# Antibody variants against a C-type lysozyme inhibitor domain

The target is a C-type lysozyme inhibitor domain-containing protein from Bacteroidota.

Target sequence: MFASVASAQLSPKGADKDKHGCKGSAGYTFSVIKNDCVRIFEEKIQLKEVDNKKSYISNAAVILSEDGKKAEIFLPSSDGSLVLDKLASKKAVVYKKGQYTLTKNKNAYTLKLANKVVFKS

Starting antibody Fv, numbered sequentially along each of its heavy (H:) and light (L:) chains: VH: QVQLVQSGAEVKKPGASVKVSCKASGYTSNKDIVNWMRQAPGQGLEWMGWIVLLLGEPTYADKFQGRVTFTLDTSISTAYMELSRLRSDDTAVYYCARELTKHTNHYMSKWGQGTLVTVSS VL: DVVMTQSPLSLPVTLGQPASISCRSSQSLVDEYDINELHWYLQKPGQSPQLLIYLASKRAWGVPDRFSGSGSGTDFTLKISRVEAEDVGVYYCMQYLGTQQTFGQGTKLEIK

Folding the sequences together gives this model.
């Protein structure tokens, strides 16, 4: 039942929140791995867009699952996150879904899309 | 559940162009990739290229470079493939296939039903 | 171009028996991260192709565990542990390395 709290002085609803209750105007988006709203610019793992002709550099963020078996990627101008699965590799830590490949080598992250590096730390 | 519905069969004369549509319904994402393939009668599958929705950039198989164009109309969730300067050996069933990113547990690929293009003099 | 060669091209199999399909590439399909960029598809009679196996060995969503893929580098195998009537169709391998993808010629599996 929708409570008749129309007099509630809280922030606007519906126009500002996604289906998970995340307030997009405050920079929040839903994290599947954390099952909670996050702000991507506050996440520990930040990647910068590489060599584009745009007027500014955009960031992507990565959240790793606690067991290390999944990586959740937040891309600028994207409708939600993308969850990648860890694959066996002797050369690097590799997460992949389709043409999206996230690799970690030591402390450096690289995201490829369709065989093109699009973001890196 | 995602479904891809392609436009109907077409009969064309040599030298003409054809534009095949591929409309997606269900849960899709601007992170998806759309591939185009064809299959001549009694023959195997042939890759024509892809378009990465997030980047808006098509990649064409070398054989079709200069004759094929991939476009998108995101407002109606539709991808298009246009093949120009048709020849009789372009007679084939044309398929779109979408690499889905919204399903978190498994990599998924969904194909349209195919569009028969007949090129005859 | 990377040439994908399948064998056999025609595979009659008795129901309930195993089947094996080979796919060989003219170059290694291992990317810089030791991942094999090879997929297997099945096209049942009168239907669009469907993904069976991706990255050489991973089953796609909804694919029964009687299907398995193996191999690395240039030599890959699709196995069906017990062939069922619904497995009839043409099987394709496809290399997905780089920006120029190619299919094998197909292997037609039939019940004899």
């Amino acid at each position: 039942m929708f409570a008749s709290v129309a007099s509630a002085q809280l922030s606007p609803k519906g126009a500002d929140k996604d289906k998970h209750g995340c307030k997009g105007s405050a920079g929040y988006t839903f994290s599947v791995i954390k099952n909670d709203c996050v702000r991507i610019f506050e996440e520990k793992i930040q990647l910068k867009e590489v060599d584009n002709k745009k007027s500014y550099i955009s960031n992507a963020a990565v959240i790793l699952s606690e067991d290390g078996k999944k990586a959740e990627i937040f891309l600028p101008s994207s409708d939600g996150s993308l969850v990648l699965d860890k694959l066996a590799s002797k050369k690097a830590v590799v997460y992949k879904k389709g043409q999206y490949t996230l690799t970690k080598n030591k402390n450096a992250y690289t995201l490829k899309l369709a065989n093109k590096v699009v973001f890196k730390s | 559940q995602v479904q891809l519905v392609q436009s109907g069969a077409e009969v064309k004369k040599p030298g003409a162009s054809v534009k095949v549509s591929c409309k997606a319904s269900g849960y899709t994402s601007n992170k998806d990739i759309v591939n185009w393939m064809r299959q001549a009668p009694g023959q195997g599958l042939e890759w024509m290229g892809w378009i990465v929705l997030l980047l808006g950039e098509p990649t064409y198989a070398d054989k079709f470079q200069g004759r094929v164009t991939f476009t998108l109309d995101t407002s109606i969730s539709t991808a298009y493939m246009e093949l120009s300067r048709l020849r009789s050996d372009d007679t084939a069933v044309y398929y779109c296939a979408r690499e889905l990113t919204k399903h978190t547990n498994h990599y998924m690929s969904k194909w349209g039903q195919g569009t028969l293009v007949t090129v005859s003099s | 171009d990377v040439v994908m060669t399948q064998s056999p091209l025609s595979l009659p199999v008795t129901l309930g028996q195993p089947a094996s399909i080979s796919c060989r590439s003219s170059q290694s399909l291992v990317d810089e991260y030791d991942i094999n960029e090879l997929h297997w598809y099945l096209q049942k009679p009168g239907q669009s192709p469907q993904l069976l196996i991706y990255l050489a060995s991973k089953r796609a969503w909804g694919v029964p565990d009687r299907f398995s893929g193996s191999g690395s580098g240039t030599d890959f195998t699709l196995k069906i542990s017990r062939v069922e009537a619904e497995d009839v169709g043409v099987y394709y391998c496809m290399q997905y390395l780089g920006t120029q993808q190619t299919f094998g010629q197909g292997t037609k599996l039939e019940i004899k």

All structures and binding effects described here are computed, not measured.

## 1. L:E37Q

Q: What happens when a CDR-L1 glutamate becomes glutamine?

A: The mutation is predicted to weaken binding. In the starting design, our first baseline, L:Glu37 forms a salt bridge with target Lys96. Glutamine has a similar shape but no charge, so the lost attraction is a likely cause, although the candidate cannot be placed reliably on the target.

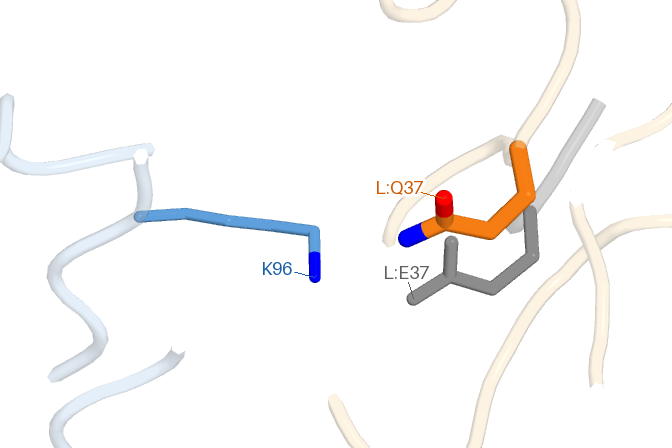
L:E37Q beside target Lys96, with the old side chain gray, the new one orange and the target blue. These views use one predicted model apiece and draw its polar contacts as dashes; only those that persist from model to model count as bonds in the text.

## 2. L:L55G

Q: How does glycine compare with leucine in CDR-L2?

A: Computed binding goes down. L:Leu55 rests against target Leu87 and Lys96. The candidate's binding geometry is uncertain, but glycine has no side chain to cover that surface and may also loosen the loop.

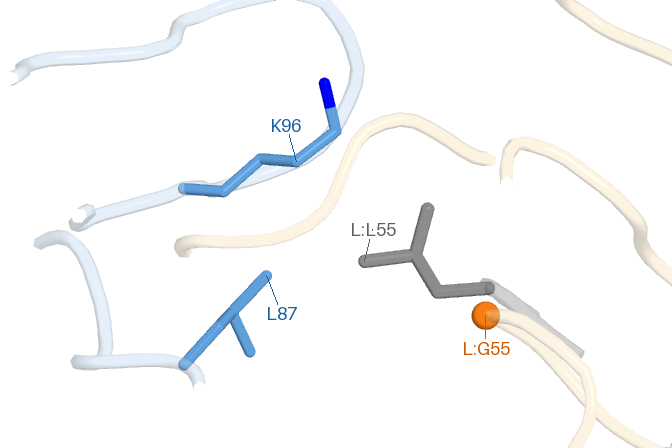
L:L55G superimposed on the baseline pose, with target Leu87 and Lys96.

## 3. H:N30H

Q: What does histidine do in place of a CDR-H1 asparagine?

A: It is disfavored by the calculation. H:Asn30 fits a target loop closely, hydrogen-bonding to the Ser77 backbone, touching Ser78 and using its own backbone to bond with Asp79. A bulkier ring may disturb this arrangement, though no dependable pose confirms that.

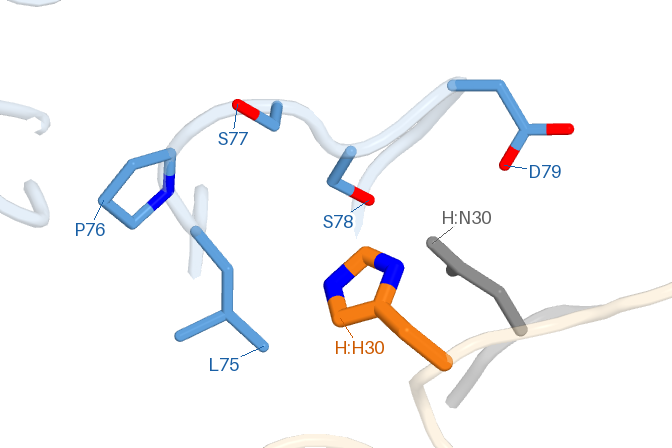
H:N30H alongside the target stretch from Leu75 to Asp79.

## 4. H:I33L/H:W50Y/L:Y33R

Q: How does a candidate fare with mutations in CDR-H1, CDR-H2 and CDR-L1 together?

A: The result is a predicted loss. In the baseline, H:Ile33 and H:Trp50 meet target Gln99, and the tryptophan also reaches Ala114. L:Tyr33 lies against target Ala92, Val94 and Thr103, with a backbone hydrogen bond to Ser89. Arginine may suit that largely nonpolar patch poorly, but the new contacts are unresolved and no single mutation can be blamed.

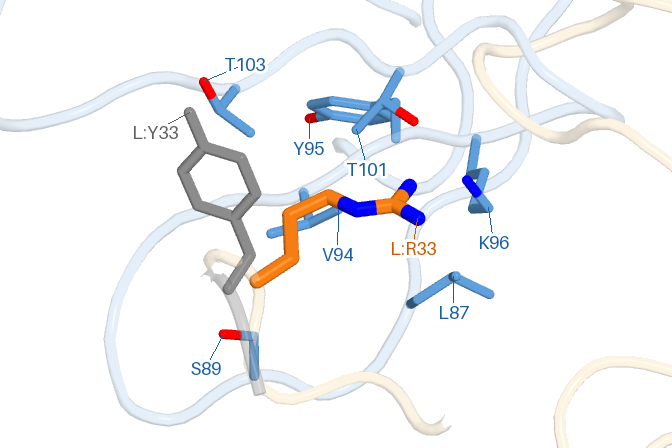
L:Y33R overlaid on the baseline pose, near target Ser89, Val94 and Thr103.

## 5. L:E37R

Q: What follows from reversing the charge at L:Glu37?

A: Arginine is computed to be unfavorable. It replaces the acidic partner of target Lys96 with another positive group. The model settles on no clear pose, but this result and the glutamine candidate both suggest a preference for negative charge here.

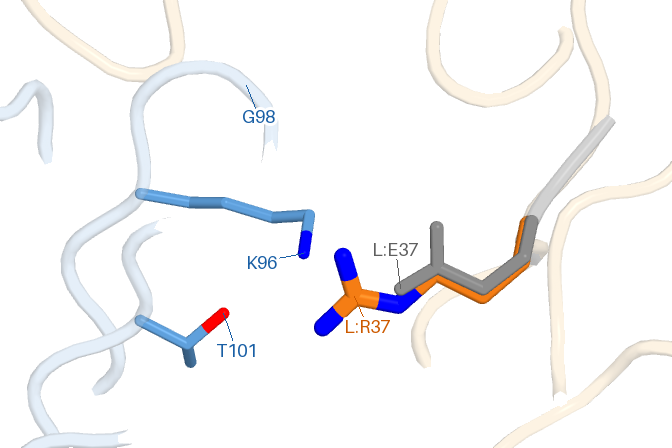
L:E37R placed on the baseline pose, with target Lys96, Gly98 and Thr101.

## 6. H:K31F

Q: What if a CDR-H1 lysine becomes phenylalanine?

A: Computed binding goes up sharply, and this candidate becomes the baseline. H:Lys31 sits against target Leu75, Leu82 and Tyr100, with a hydrogen bond to Ser78 and a salt bridge to Asp79. Phenylalanine gives up those two polar links but keeps the packing and the backbone hydrogen bond to Tyr100, while also lying against Ser78, Gly80 and Ser81. Elsewhere, H:Lys102 gains hydrogen bonds to the target backbone at Asp79 and Ser81.

Burying a charge among nonpolar side chains may cost more than the salt bridge repays.

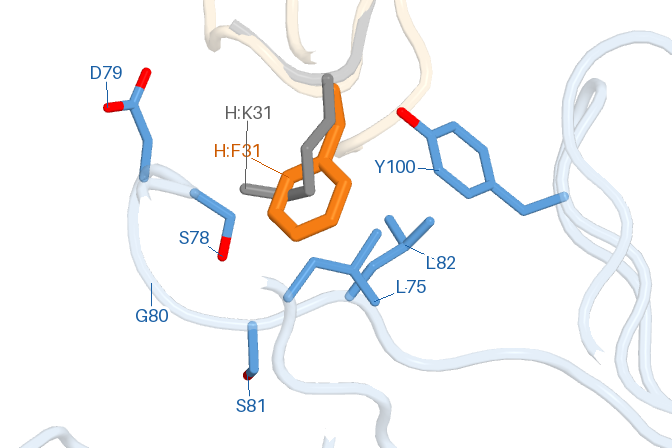
H:K31F among target Leu75, Ser78, Asp79, Leu82 and Tyr100.

## 7. H:F31L/L:E32A/L:L55Q

Q: How does leucine at that position fare alongside mutations in CDR-L1 and CDR-L2?

A: The combination is predicted to weaken binding greatly, and its placement is unreliable. It shrinks H:Phe31, removes the L:Glu32 charge that pairs with target Lys112, and puts a polar amide where L:Leu55 meets target Lys96. Any of these could matter, so leucine at heavy-chain position 31 cannot be judged separately.

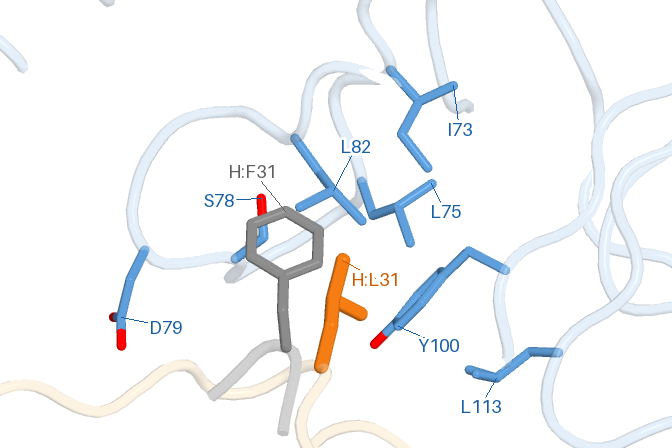
H:F31L superimposed on the baseline pose, near target Leu75, Leu82 and Tyr100.

## 8. H:F31S/H:P58I/H:H106G

Q: What about serine there, with isoleucine in CDR-H2 and glycine in CDR-H3?

A: This is a predicted gain, and all three mutations enter the baseline. H:Ser31 touches less of the target than phenylalanine does, but retains Leu82, Tyr100 and the backbone hydrogen bond to Tyr100. Neither H:Pro58 nor H:Ile58 makes a lasting contact, and H:Gly106, like the histidine before it, only grazes the target.

Nearby, H:Ser29 and H:Asn30 gain hydrogen bonds to target Ser78, and H:Leu54 meets target Leu113, while H:Asn30 lets go of target Asp79. The loops may be settling differently, though the credit cannot be divided among the mutations.

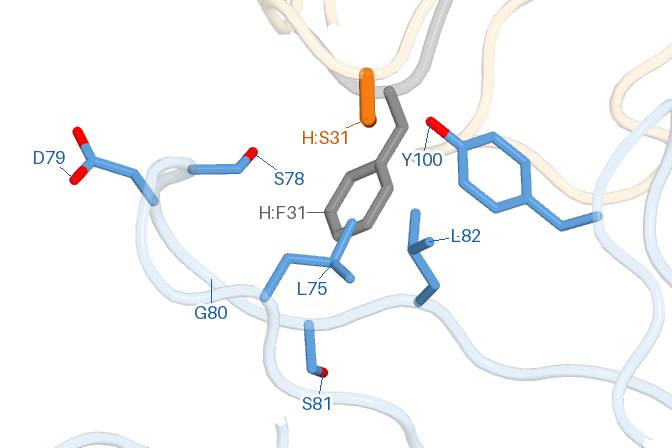
H:F31S with target Ser78, Asp79, Leu82 and Tyr100.

## 9. H:S31K/H:E57D/H:E99P

Q: What happens when lysine returns to CDR-H1 and two glutamates change as well?

A: Computed binding falls steeply, leaving no trustworthy pose. Lysine brings charge back to where H:Ser31 meets target Leu82 and Tyr100. Aspartate shortens the reach of H:Glu57, the salt-bridge partner of target Lys116. H:Glu99 only brushes target Gln99, but proline could reshape CDR-H3. These possible causes cannot be separated.

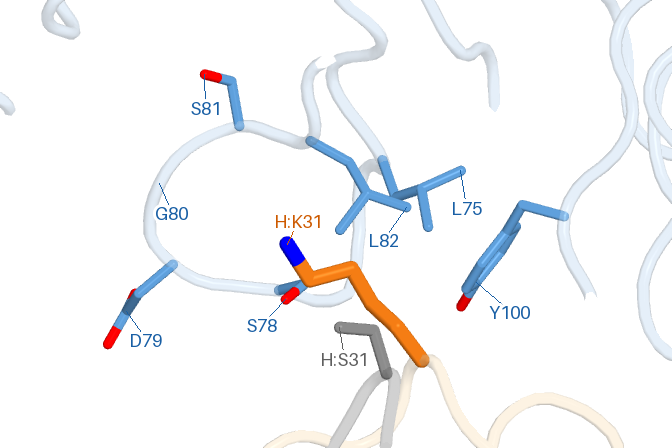
H:S31K near target Leu75, Asp79, Leu82 and Tyr100.

## 10. H:V52W/H:L54W/L:L55A

Q: How do two tryptophans in CDR-H2 combine with alanine in CDR-L2?

A: The set is strongly disfavored by the calculation. H:Val52 and H:Leu54 both lean on target Leu113, where two large rings may not fit. Alanine also trims the side chain covering target Leu87 and Lys96. With the pose undetermined, crowding and lost packing are both plausible.

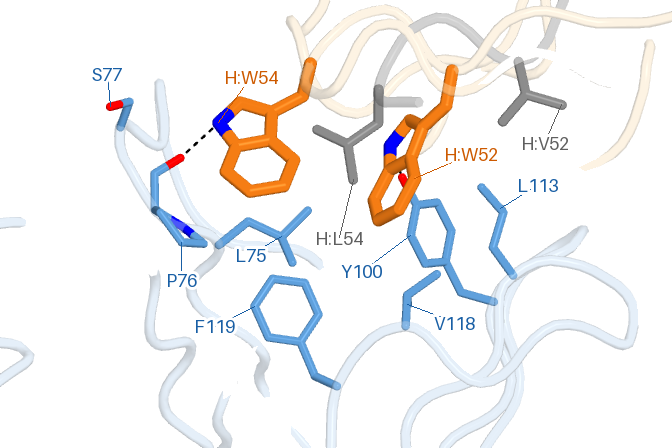
H:V52W/H:L54W with target Leu75, Tyr100, Leu113 and Val118.

## 11. L:E37L

Q: What does a nonpolar side chain do in place of L:Glu37?

A: It brings a large predicted loss. The salt bridge to target Lys96 disappears, and leucine finds no stable contact. H:Ser29 and H:Asn30 also lose their hydrogen bonds to target Ser78. Glutamine, arginine and leucine all lack the negative charge, which is the simplest shared explanation.

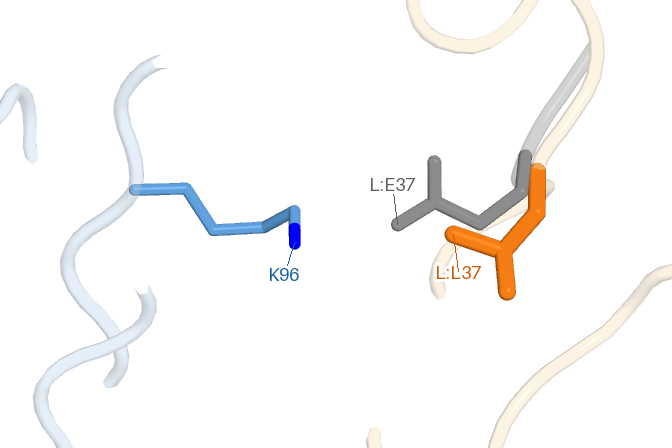
L:E37L next to target Lys96.

## 12. L:L55F

Q: How does phenylalanine compare with L:Leu55?

A: It is computed to be highly unfavorable. The ring still contacts target Leu87 and Lys96, and L:Tyr33 even adds a contact with target Thr101, so the contacts do not explain the result. Since glycine is also disfavored, this site may prefer leucine's size and shape.

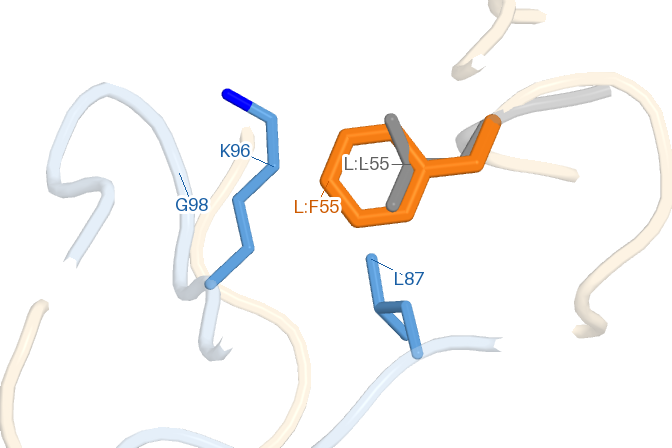
L:L55F with target Leu87, Lys96 and Gly98.

## 13. H:Y27F

Q: What is the effect of removing a tyrosine hydroxyl in CDR-H1?

A: Binding is predicted to weaken. H:Tyr27 makes only glancing contact with target Lys19, and phenylalanine has no consistent partner. H:Ser29 loses its hydrogen bond to target Ser78, suggesting an indirect effect through the loop's position.

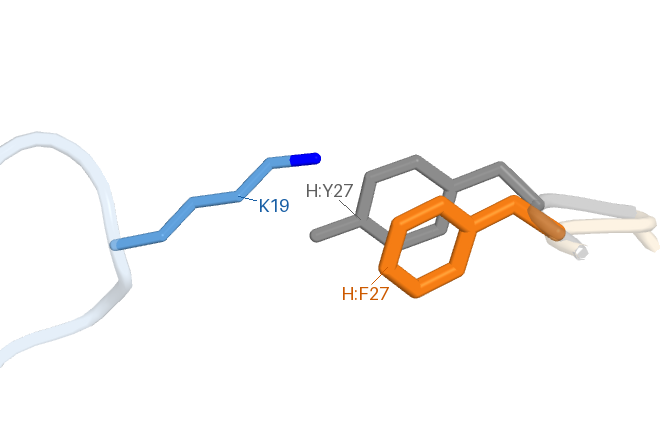
H:Y27F and target Lys19.

## 14. H:N30S/H:V52I/H:N105D

Q: What comes of one conservative mutation in each heavy-chain CDR?

A: Computed binding is essentially unchanged, and the baseline stays. H:Ser30 only skims target Ser77 and Ser78, where asparagine makes hydrogen bonds. H:Ile52 keeps valine's contact with target Leu113, and H:Asp105 remains at the fringe of target Lys97 and Gly98.

H:Leu54 picks up target Leu75, while H:Lys102 trades packing against target Leu82 for a hydrogen bond to the Gly80 backbone. These shifts may cancel out.

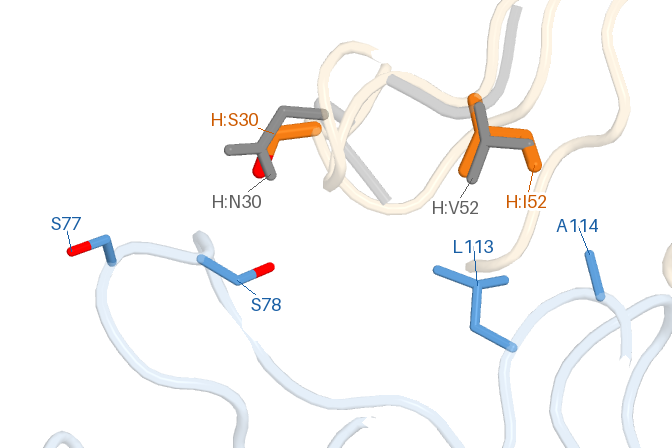
H:N30S/H:V52I with target Ser77, Ser78, Leu113 and Ala114.

## 15. L:Y96D

Q: What if a CDR-L3 tyrosine becomes aspartate?

A: The mutation is predicted to strengthen binding and joins the baseline. L:Tyr96 rests against target Gln99, whereas aspartate hydrogen-bonds to it. H:Glu99 also gains packing against that glutamine. L:Tyr33 exchanges target Ala92 for Thr101, and L:Ile35 loses target Val94. A short hydrogen-bond acceptor may suit the polar glutamine better than an aromatic ring does.

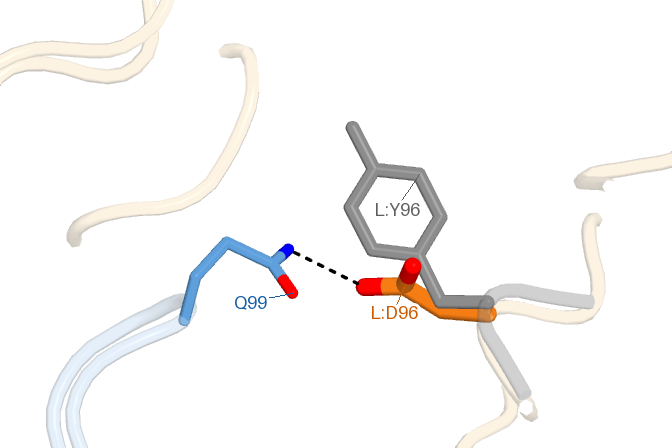
L:Y96D beside target Gln99.

## The resulting design

Candidate 15 is the best overall, with predicted binding far stronger than at the start and a confidently modelled interface. It carries H:K31S/H:P58I/H:H106G/L:Y96D.

Final sequence: VH: QVQLVQSGAEVKKPGASVKVSCKASGYTSNSDIVNWMRQAPGQGLEWMGWIVLLLGEITYADKFQGRVTFTLDTSISTAYMELSRLRSDDTAVYYCARELTKHTNGYMSKWGQGTLVTVSS VL: DVVMTQSPLSLPVTLGQPASISCRSSQSLVDEYDINELHWYLQKPGQSPQLLIYLASKRAWGVPDRFSGSGSGTDFTLKISRVEAEDVGVYYCMQDLGTQQTFGQGTKLEIK

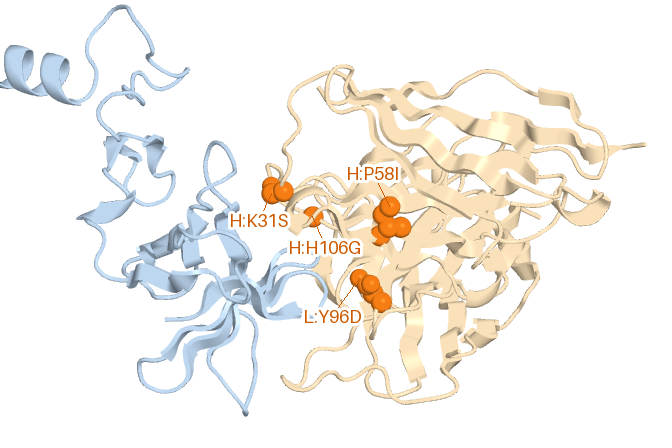
The whole complex, with the target pale blue, the binder pale orange and side chains that differ from the start as orange spheres.

## What this target wants from a binder

The predictions favor acidic side chains facing the target's lysines. L:Glu37 with Lys96 has the clearest support. The modelled salt bridges from L:Glu32 to Lys112, L:Asp34 to Lys91 and H:Glu57 to Lys116 fit the pattern but are not tested alone.

On nonpolar patches, they favor medium aliphatic side chains: L:Leu55 against target Leu87 and, less certainly, H:Val52 and H:Leu54 against target Leu113. H:Trp50 and L:Tyr33 supply aromatic packing. On the target's polar loops, they favor compact hydrogen-bonding partners, with H:Asn30 at Ser77 and Ser78, and L:Asp96 at Gln99. Beside target Tyr100, heavy-chain position 31 does well with phenylalanine or, alongside H:P58I/H:H106G, serine. Both are uncharged and keep the backbone hydrogen bond.

The predictions argue against lysine at that position, losing the charge of L:Glu37, making L:Leu55 much smaller or larger, replacing H:Asn30 with histidine, and removing the hydroxyl of H:Tyr27.